# Supplementary Note: Substitutions in a Minibinder Against a Streptomyces Ricin B Lectin Domain-Containing Protein

Target, Ricin B lectin domain-containing protein (Streptomyces): MDSADVGAAACTVKNWGYSFSYKCDDPPAYADWDGNGTTDEIFAIAPNRKIYHSWDAANGWKEMPNGGRADYTIQACWADGRRTITVSVGNGQSQGVRWSSHFNQRWIGWYKSAKCDI

Starting minibinder, the first template: DEIVDIIVEDRRTGRSFRSQVYATKYYPPEDSREYLYVYRNGREYEYRREDGYYVRETSDYRIRIRA

Here is the predicted structure of the unmutated complex.
Amino acid sequence: MDSADVGAAACTVKNWGYSFSYKCDDPPAYADWDGNGTTDEIFAIAPNRKIYHSWDAANGWKEMPNGGRADYTIQACWADGRRTITVSVGNGQSQGVRWSSHFNQRWIGWYKSAKCDI
Amino acid sequence: DEIVDIIVEDRRTGRSFRSQVYATKYYPPEDSREYLYVYRNGREYEYRREDGYYVRETSDYRIRIRA
């Protein structure tokens, strides 16, 4: 079978000098936490389903604390006064189970949550 | 589907942030200057035109998409 005719193709994003490969139907979630027009943090899921994030000072892409496996990045948002990232597990972006992590001195996740689906 | 850049104001605090969501936009042929419908996560979200933006409000957020 020719690899060009089924499944999601791989895409690349490059931020702060570091590239990340992701499924093209699951683009990264971008967060401009203070609304100033500059992206502050990016979240993405690798083809091996591990969840990563990156920011200016990260020196690359780092796996989110507490590990986890997911299929789609849903949205980064302020929820309950905290920076929050929601991902989904399961087939199709619209039908998967939502899981979130939020920042309070460190990332605290993953827990089931409908937050950041706005 | 496409990436939709949304501008979000938290109505309780006035804090603004931006987020990108993967969604489908639909401009109804009869009302495209007045409404935009956004489909994501199995749901339909109605935005109404206000100047240079399509706007939707929830109890917690005011959400804008550039027209």

Structures and binding effects alike are predictions, the latter scored from modelled interfaces; nothing here is measured.

## 1. Asp10→Glu / Gln20→Pro

Once Asp10→Glu/Gln20→Pro is in the sequence, affinity is predicted to be higher. Binder residue 10 lies on strand 1, where Asp has no steady target contact. Glu packs on target Trp78 and hydrogen-bonds to the backbone of target Asp80 and Gly81, probably because its longer side chain reaches them. Residue 20, on strand 2, packs on target Tyr30 before and after. Binder Arg56 loses its hydrogen bond to the backbone of target Ile118. The two substitutions are not separated here. This mutant becomes the template.

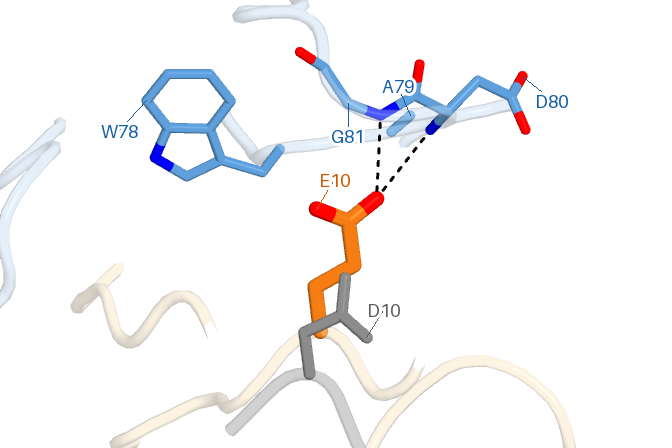
Close-up of Asp10→Glu with target Trp78, Ala79, Asp80 and Gly81; the old side chain is gray, the new one orange and the target's residues blue. Throughout, dashed lines are the polar contacts of just the one model drawn; the text counts only contacts that most of the models share.

## 2. Glu10→Phe / Ser19→Lys

The predicted outcome of Glu10→Phe/Ser19→Lys is a large loss of binding to the target. In the template, Glu10 packs on target Trp78 and hydrogen-bonds to the backbone of Asp80 and Gly81, while binder Ser19, on strand 2, hydrogen-bonds to the backbone of target Ala76. The mutant has no reliably modelled interface, so its own contacts are unknown. Phe cannot replace the hydrogen bonds of Glu10, which may contribute, but the pair leaves the blame undivided. The template stays.

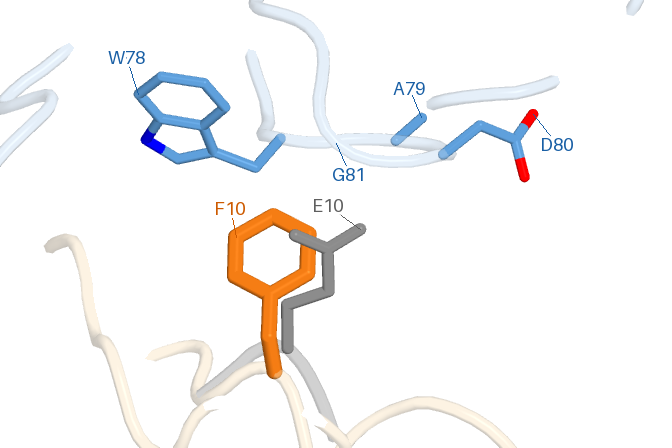
Close-up of Glu10→Phe, laid onto the earlier design's pose, with target Trp78, Ala79, Asp80 and Gly81.

## 3. Val21→Ala / Tyr45→Gly

As a result of Val21→Ala/Tyr45→Gly, modelled affinity decreases sharply. Val21, on strand 2, packs on target Gln75; Tyr45, on strand 4, makes only marginal contact with target Asp117. Both replacements are smaller, and the likely cost is lost apolar and aromatic surface. The model gives no trustworthy placement for the mutant, and which substitution matters more is unresolved. The template is unchanged.

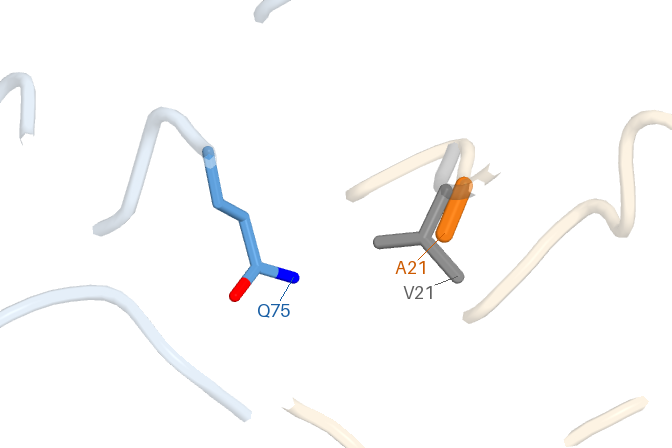
Close-up of Val21→Ala, laid onto the earlier design's pose, with target Gln75.

## 4. Phe17→Tyr

Once Phe17→Tyr is in the sequence, affinity is predicted to be far lower. Phe17 sits on strand 2 and packs on target Trp33, Cys77, Trp78 and Ile118. Tyr keeps the aromatic ring but adds a hydroxyl, and a polar group is probably unwelcome on this largely apolar surface. The predicted interface is too uncertain to show where the new side chain goes. Phe17 remains in the template.

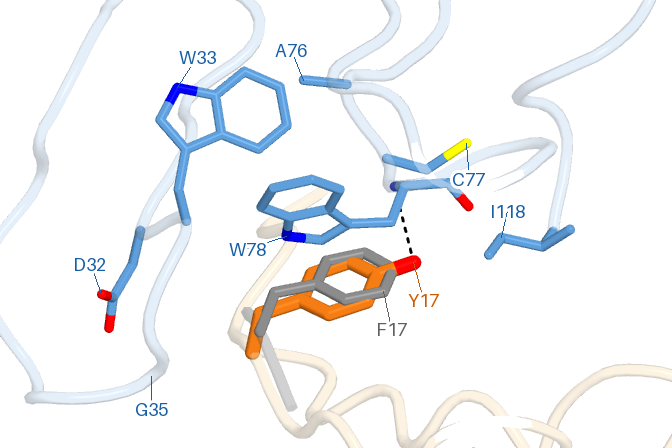
Close-up of Phe17→Tyr with target Asp32, Trp33, Gly35, Ala76, Cys77, Trp78 and Ile118.

## 5. Arg15→Met / Arg40→Tyr

The predicted outcome of Arg15→Met/Arg40→Tyr is a large loss of binding to the target. Arg15, on strand 2, packs on target Trp78. Arg40, on strand 3, hydrogen-bonds to the backbone of target Ile74 and forms a salt bridge with target Asp117. Neither replacement carries a charge, so Tyr40 cannot restore that salt bridge, a plausible part of the loss. No dependable interface is modelled, and the two effects cannot be told apart. Both arginines stay in the template.

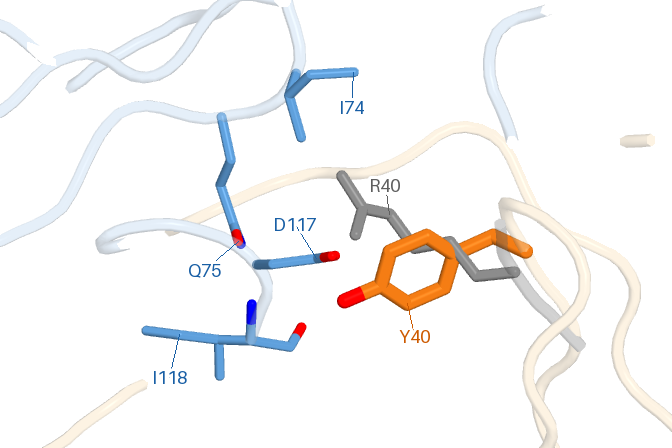
Close-up of Arg40→Tyr, laid onto the earlier design's pose, with target Ile74, Gln75, Asp117 and Ile118.

## 6. Phe17→Met

As a result of Phe17→Met, modelled affinity increases. Met17 still packs on target Trp33, Cys77 and Trp78, gives up Ile118, and adds target Ala31 and Ala76. Its flexible, apolar side chain appears well matched to this surface. Nearby, binder Glu10 gains packing on target Ala79 but lies close to the like-charged Asp80, with which binder Arg12 now forms a salt bridge. There are costs: Ser19 loses its hydrogen bond to the Ala76 backbone, Val21 its packing on Gln75, and Arg40 its salt bridge with Asp117. This mutant becomes the template.

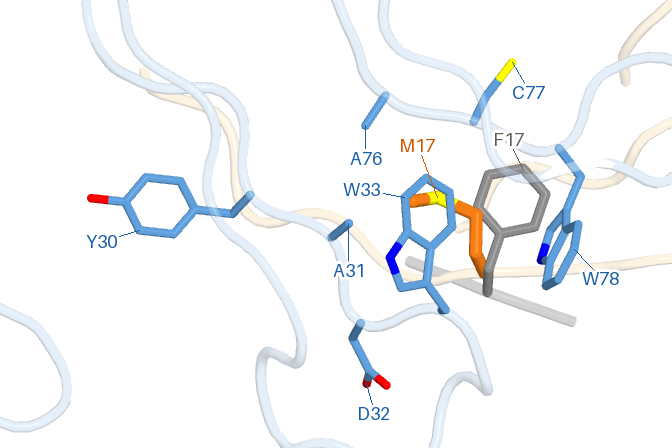
Close-up of Phe17→Met with target Tyr30, Ala31, Asp32, Trp33, Ala76, Cys77 and Trp78.

## 7. Met17→Lys / Ser19→Gln

Once Met17→Lys/Ser19→Gln is in the sequence, affinity is predicted to be far lower. Met17 packs across target Ala31, Trp33, Ala76, Cys77 and Trp78; Ser19 now hydrogen-bonds to the backbone of target Tyr30 and to target Gln75. Lys places a positive charge at an apolar contact, a probable penalty, although Ser19→Gln may add its own. The mutant's contacts cannot be read with confidence. The template stands.

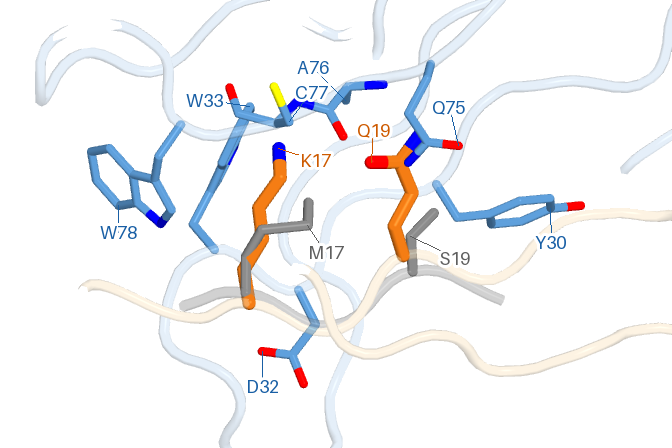
Close-up of Met17→Lys/Ser19→Gln, laid onto the earlier design's pose, with target Tyr30, Asp32, Trp33, Gln75, Ala76, Cys77 and Trp78.

## 8. Met17→Asn

The predicted outcome of Met17→Asn is a large loss of binding to the target. Asn17 gains hydrogen bonds to the backbone of target Asp32 and Ala76 and still packs on Trp33 and Trp78, but contact with Ala31 and Cys77 goes. Elsewhere, the salt bridge between binder Arg12 and target Asp80 and the hydrogen bond between binder Arg40 and target Gln75 disappear. The new polar contacts apparently do not repay the lost apolar ones. Met17 stays in the template.

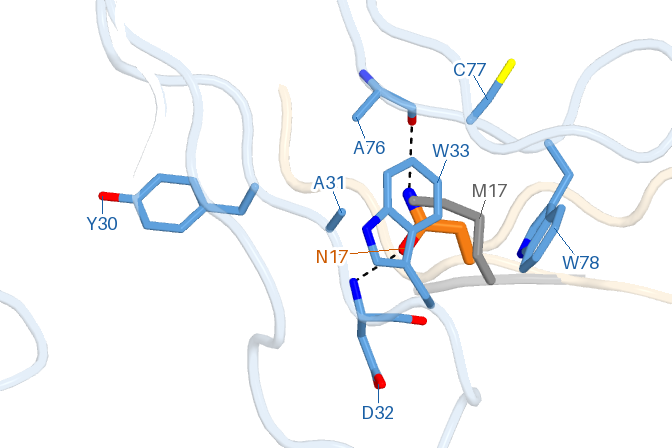
Close-up of Met17→Asn with target Tyr30, Ala31, Asp32, Trp33, Ala76, Cys77 and Trp78.

## 9. Arg18→Tyr / Asp60→Tyr

As a result of Arg18→Tyr/Asp60→Tyr, modelled affinity decreases sharply. On strand 2, Tyr18 keeps the backbone pairing with target Asp32 and the packing on it, and adds packing on Gly35. In a binder loop, Asp60 forms a salt bridge with target Lys115, whereas Tyr60 has no steady target contact. Loss of that charge pairing may explain part of the drop, but the substitutions are not tested singly. The template is retained.

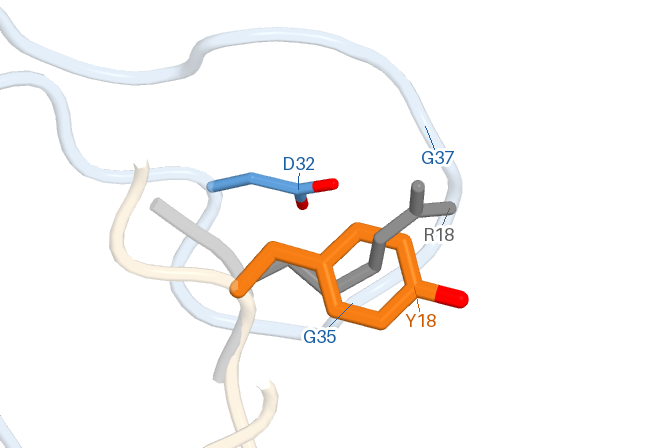
Close-up of Arg18→Tyr with target Asp32, Gly35 and Gly37.

## 10. Pro20→Gln

Once Pro20→Gln is in the sequence, affinity is predicted to be lower. Gln20 still packs on target Tyr30, as Pro20 does, but its polar side chain may suit the aromatic ring less well. Three hydrogen bonds vanish elsewhere: from the backbone of binder Ser16 to target Trp78, from binder Asn41 to the backbone of target Ile74, and from the backbone of binder Gly42 to target Gln93. Pro20 stays in the template.

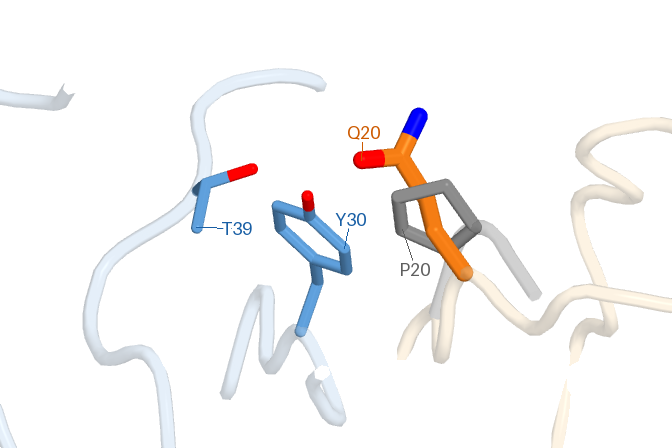
Close-up of Pro20→Gln with target Tyr30 and Thr39.

## 11. Ser19→Thr

The predicted outcome of Ser19→Thr is a large loss of binding to the target. Thr19 keeps the hydrogen bond to the backbone of target Tyr30, but packs on target Gln75 instead of hydrogen-bonding to it. The extra methyl group is small, yet it may crowd this position. Binder Ser16 and Asn41 also lose their hydrogen bonds to Trp78 and to the Ile74 backbone. These changes seem modest for so large a drop, which the contacts do not fully explain. Ser19 remains.

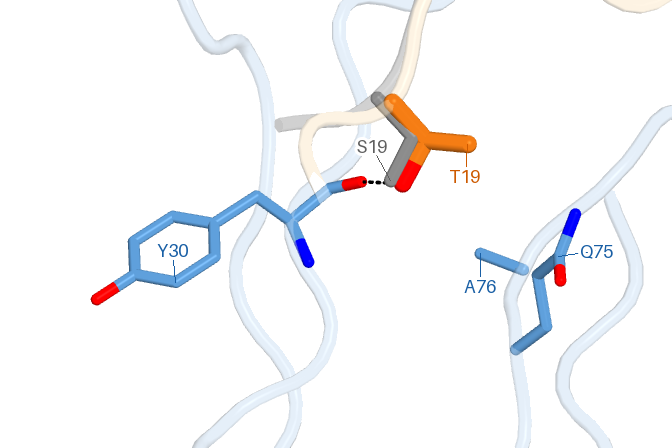
Close-up of Ser19→Thr with target Tyr30, Gln75 and Ala76.

## 12. Ser19→Arg / Pro20→Gln

As a result of Ser19→Arg/Pro20→Gln, modelled affinity decreases sharply. Ser19 hydrogen-bonds to target Gln75 and the Tyr30 backbone, and Pro20 packs on Tyr30. Arg is much larger than Ser and charged, so it probably fits poorly at position 19. Pro20→Gln alone is predicted to cost less than this pair, which points towards Arg19 without proving it, since the mutant lacks a reliable modelled interface. The template holds.

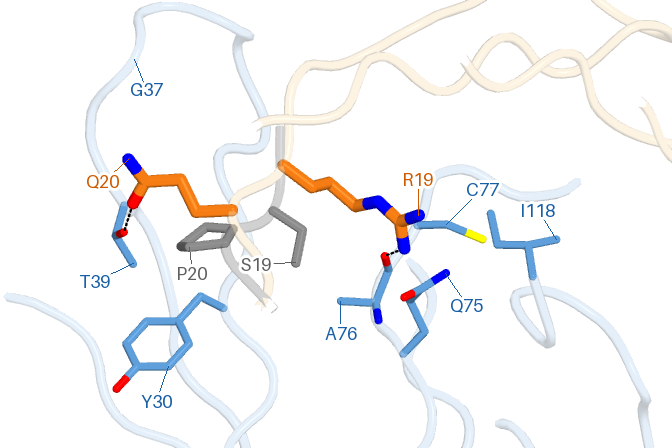
Close-up of Ser19→Arg/Pro20→Gln, laid onto the earlier design's pose, with target Tyr30, Gly37, Thr39, Gln75, Ala76, Cys77 and Ile118.

## 13. Glu10→Tyr

Once Glu10→Tyr is in the sequence, affinity is predicted to be far lower. Glu10 packs on target Trp78, Ala79 and Asp80 and hydrogen-bonds to the backbone of Asp80 and Gly81, despite lying near the like-charged Asp80 side chain. Tyr is bulkier and lacks the carboxylate, so it probably cannot reproduce this combination. Its actual contacts remain unclear, as the interface is not confidently predicted. Glu10 stays.

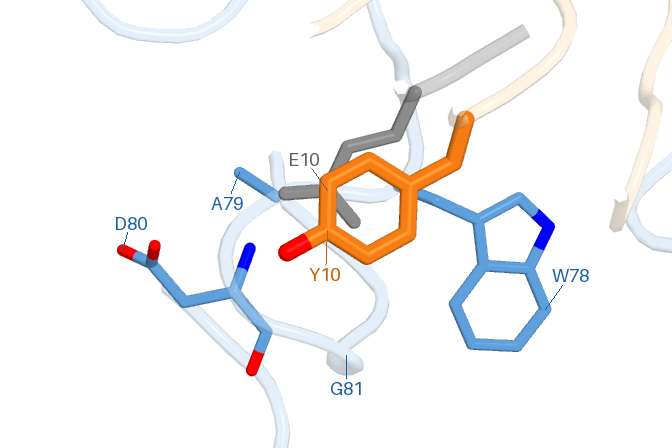
Close-up of Glu10→Tyr with target Trp78, Ala79, Asp80 and Gly81.

## 14. Tyr22→Leu

The predicted outcome of Tyr22→Leu is a loss of binding to the target. On strand 2, both side chains pack on target Pro27, but Leu offers no aromatic ring, which may weaken that contact. Hydrogen bonds also disappear between binder Ser16 and target Trp78, binder Ser19 and target Gln75, and binder Asn41 and the target Ile74 backbone. Tyr22 is kept in the template.

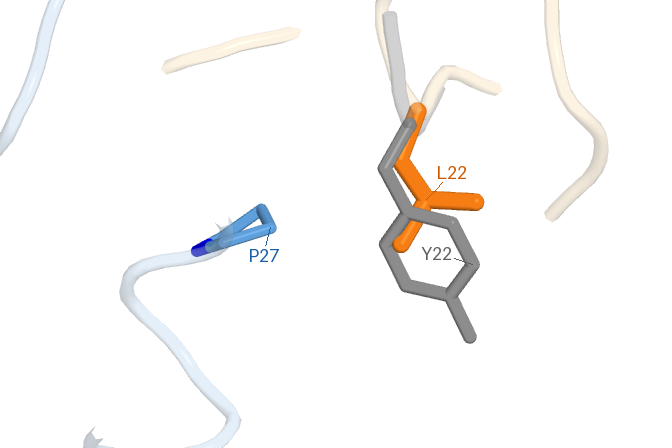
Close-up of Tyr22→Leu with target Pro27.

## 15. Arg15→Trp / Arg43→Tyr

As a result of Arg15→Trp/Arg43→Tyr, modelled affinity decreases sharply. Arg15 packs on target Trp78 and hydrogen-bonds to the Gly81 backbone. On strand 4, Arg43 packs on target Ser94, hydrogen-bonds to its backbone and forms a salt bridge with Asp117, although target Arg98 lies close by with the same charge. Neutral Tyr43 cannot make that salt bridge, a likely contributor. The mutant's interface is not resolved with confidence, nor are the separate effects. The template is unchanged.

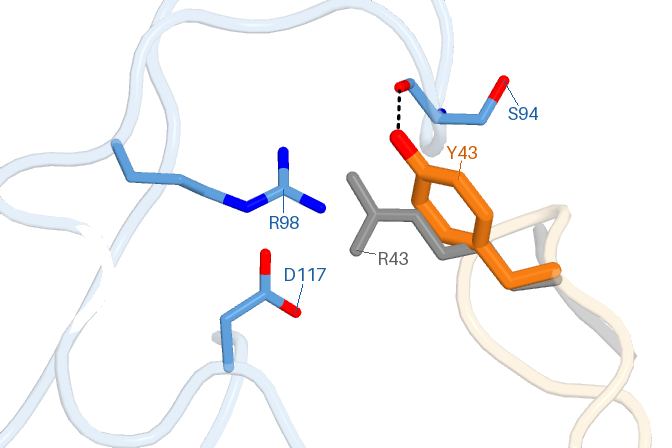
Close-up of Arg43→Tyr with target Ser94, Arg98 and Asp117.

## 16. Pro20→Ile / Gly42→Ser

Once Pro20→Ile/Gly42→Ser is in the sequence, affinity is predicted to be higher. Ile20 keeps the packing on target Tyr30, and binder Tyr22 now packs there too. In a loop, the Ser42 side chain hydrogen-bonds to target Gln93, replacing the bond from the Gly42 backbone. Binder Asn41 loses its packing on target Ile74. Additional apolar contact around Tyr30 may help, but the pair does not show which substitution matters. This mutant replaces the template.

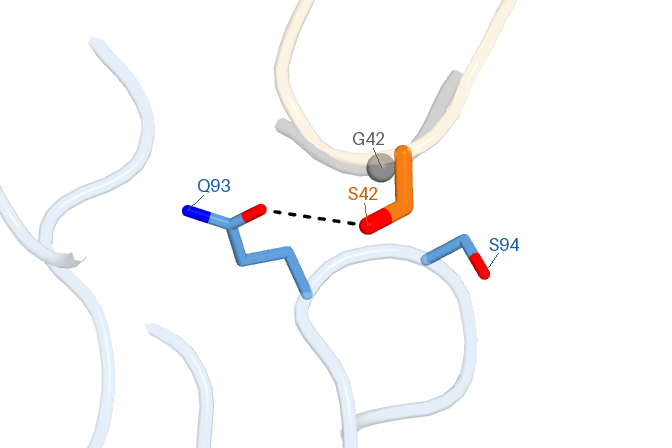
Close-up of Gly42→Ser with target Gln93 and Ser94.

## Final design

The last mutant is the overall best, with a predicted affinity far above that of the starting design. It carries Glu10, Met17, Ile20 and Ser42.

Final minibinder: DEIVDIIVEERRTGRSMRSIVYATKYYPPEDSREYLYVYRNSREYEYRREDGYYVRETSDYRIRIRA

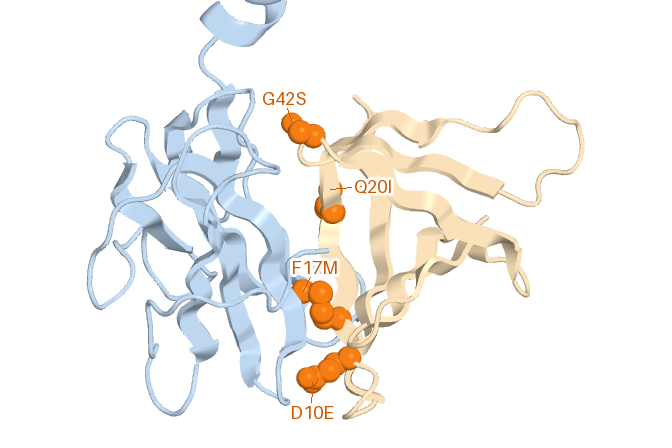
The whole final complex, with the target pale blue, the binder pale orange and the side chains that differ from the start shown as orange spheres.

## What this target favors in a binder

The predictions favor a strand 2 centred on a flexible, apolar side chain at position 17, against target Trp33, Cys77 and Trp78. Met is preferred to Phe, while Tyr and Asn each fare far worse; Lys does too, though only alongside another change. Position 19 favors Ser: Thr alone is strongly disfavored, and Lys, Gln and Arg all appear in failing pairs. Position 20 favors an apolar residue against Tyr30, with Pro better than Gln; Ile is promising but untested alone. Position 22 favors Tyr over Leu.

At the strand's edge, position 10 favors Glu, which reaches Trp78 and the backbone of Asp80 and Gly81; Tyr is strongly disfavored there, and Phe fails in a pair. Arginines at 15, 40 and 43 supply polar or charged contacts, and the pairs replacing them all do badly, so keeping them is prudent, if unproven for each. Ser42 may help through Gln93.

The main things to avoid are polar or charged groups at position 17, bulk at position 19 and the loss of Glu10. A new hydrogen bond is not enough by itself if it costs apolar contact with the tryptophans' surroundings, as Asn17 illustrates.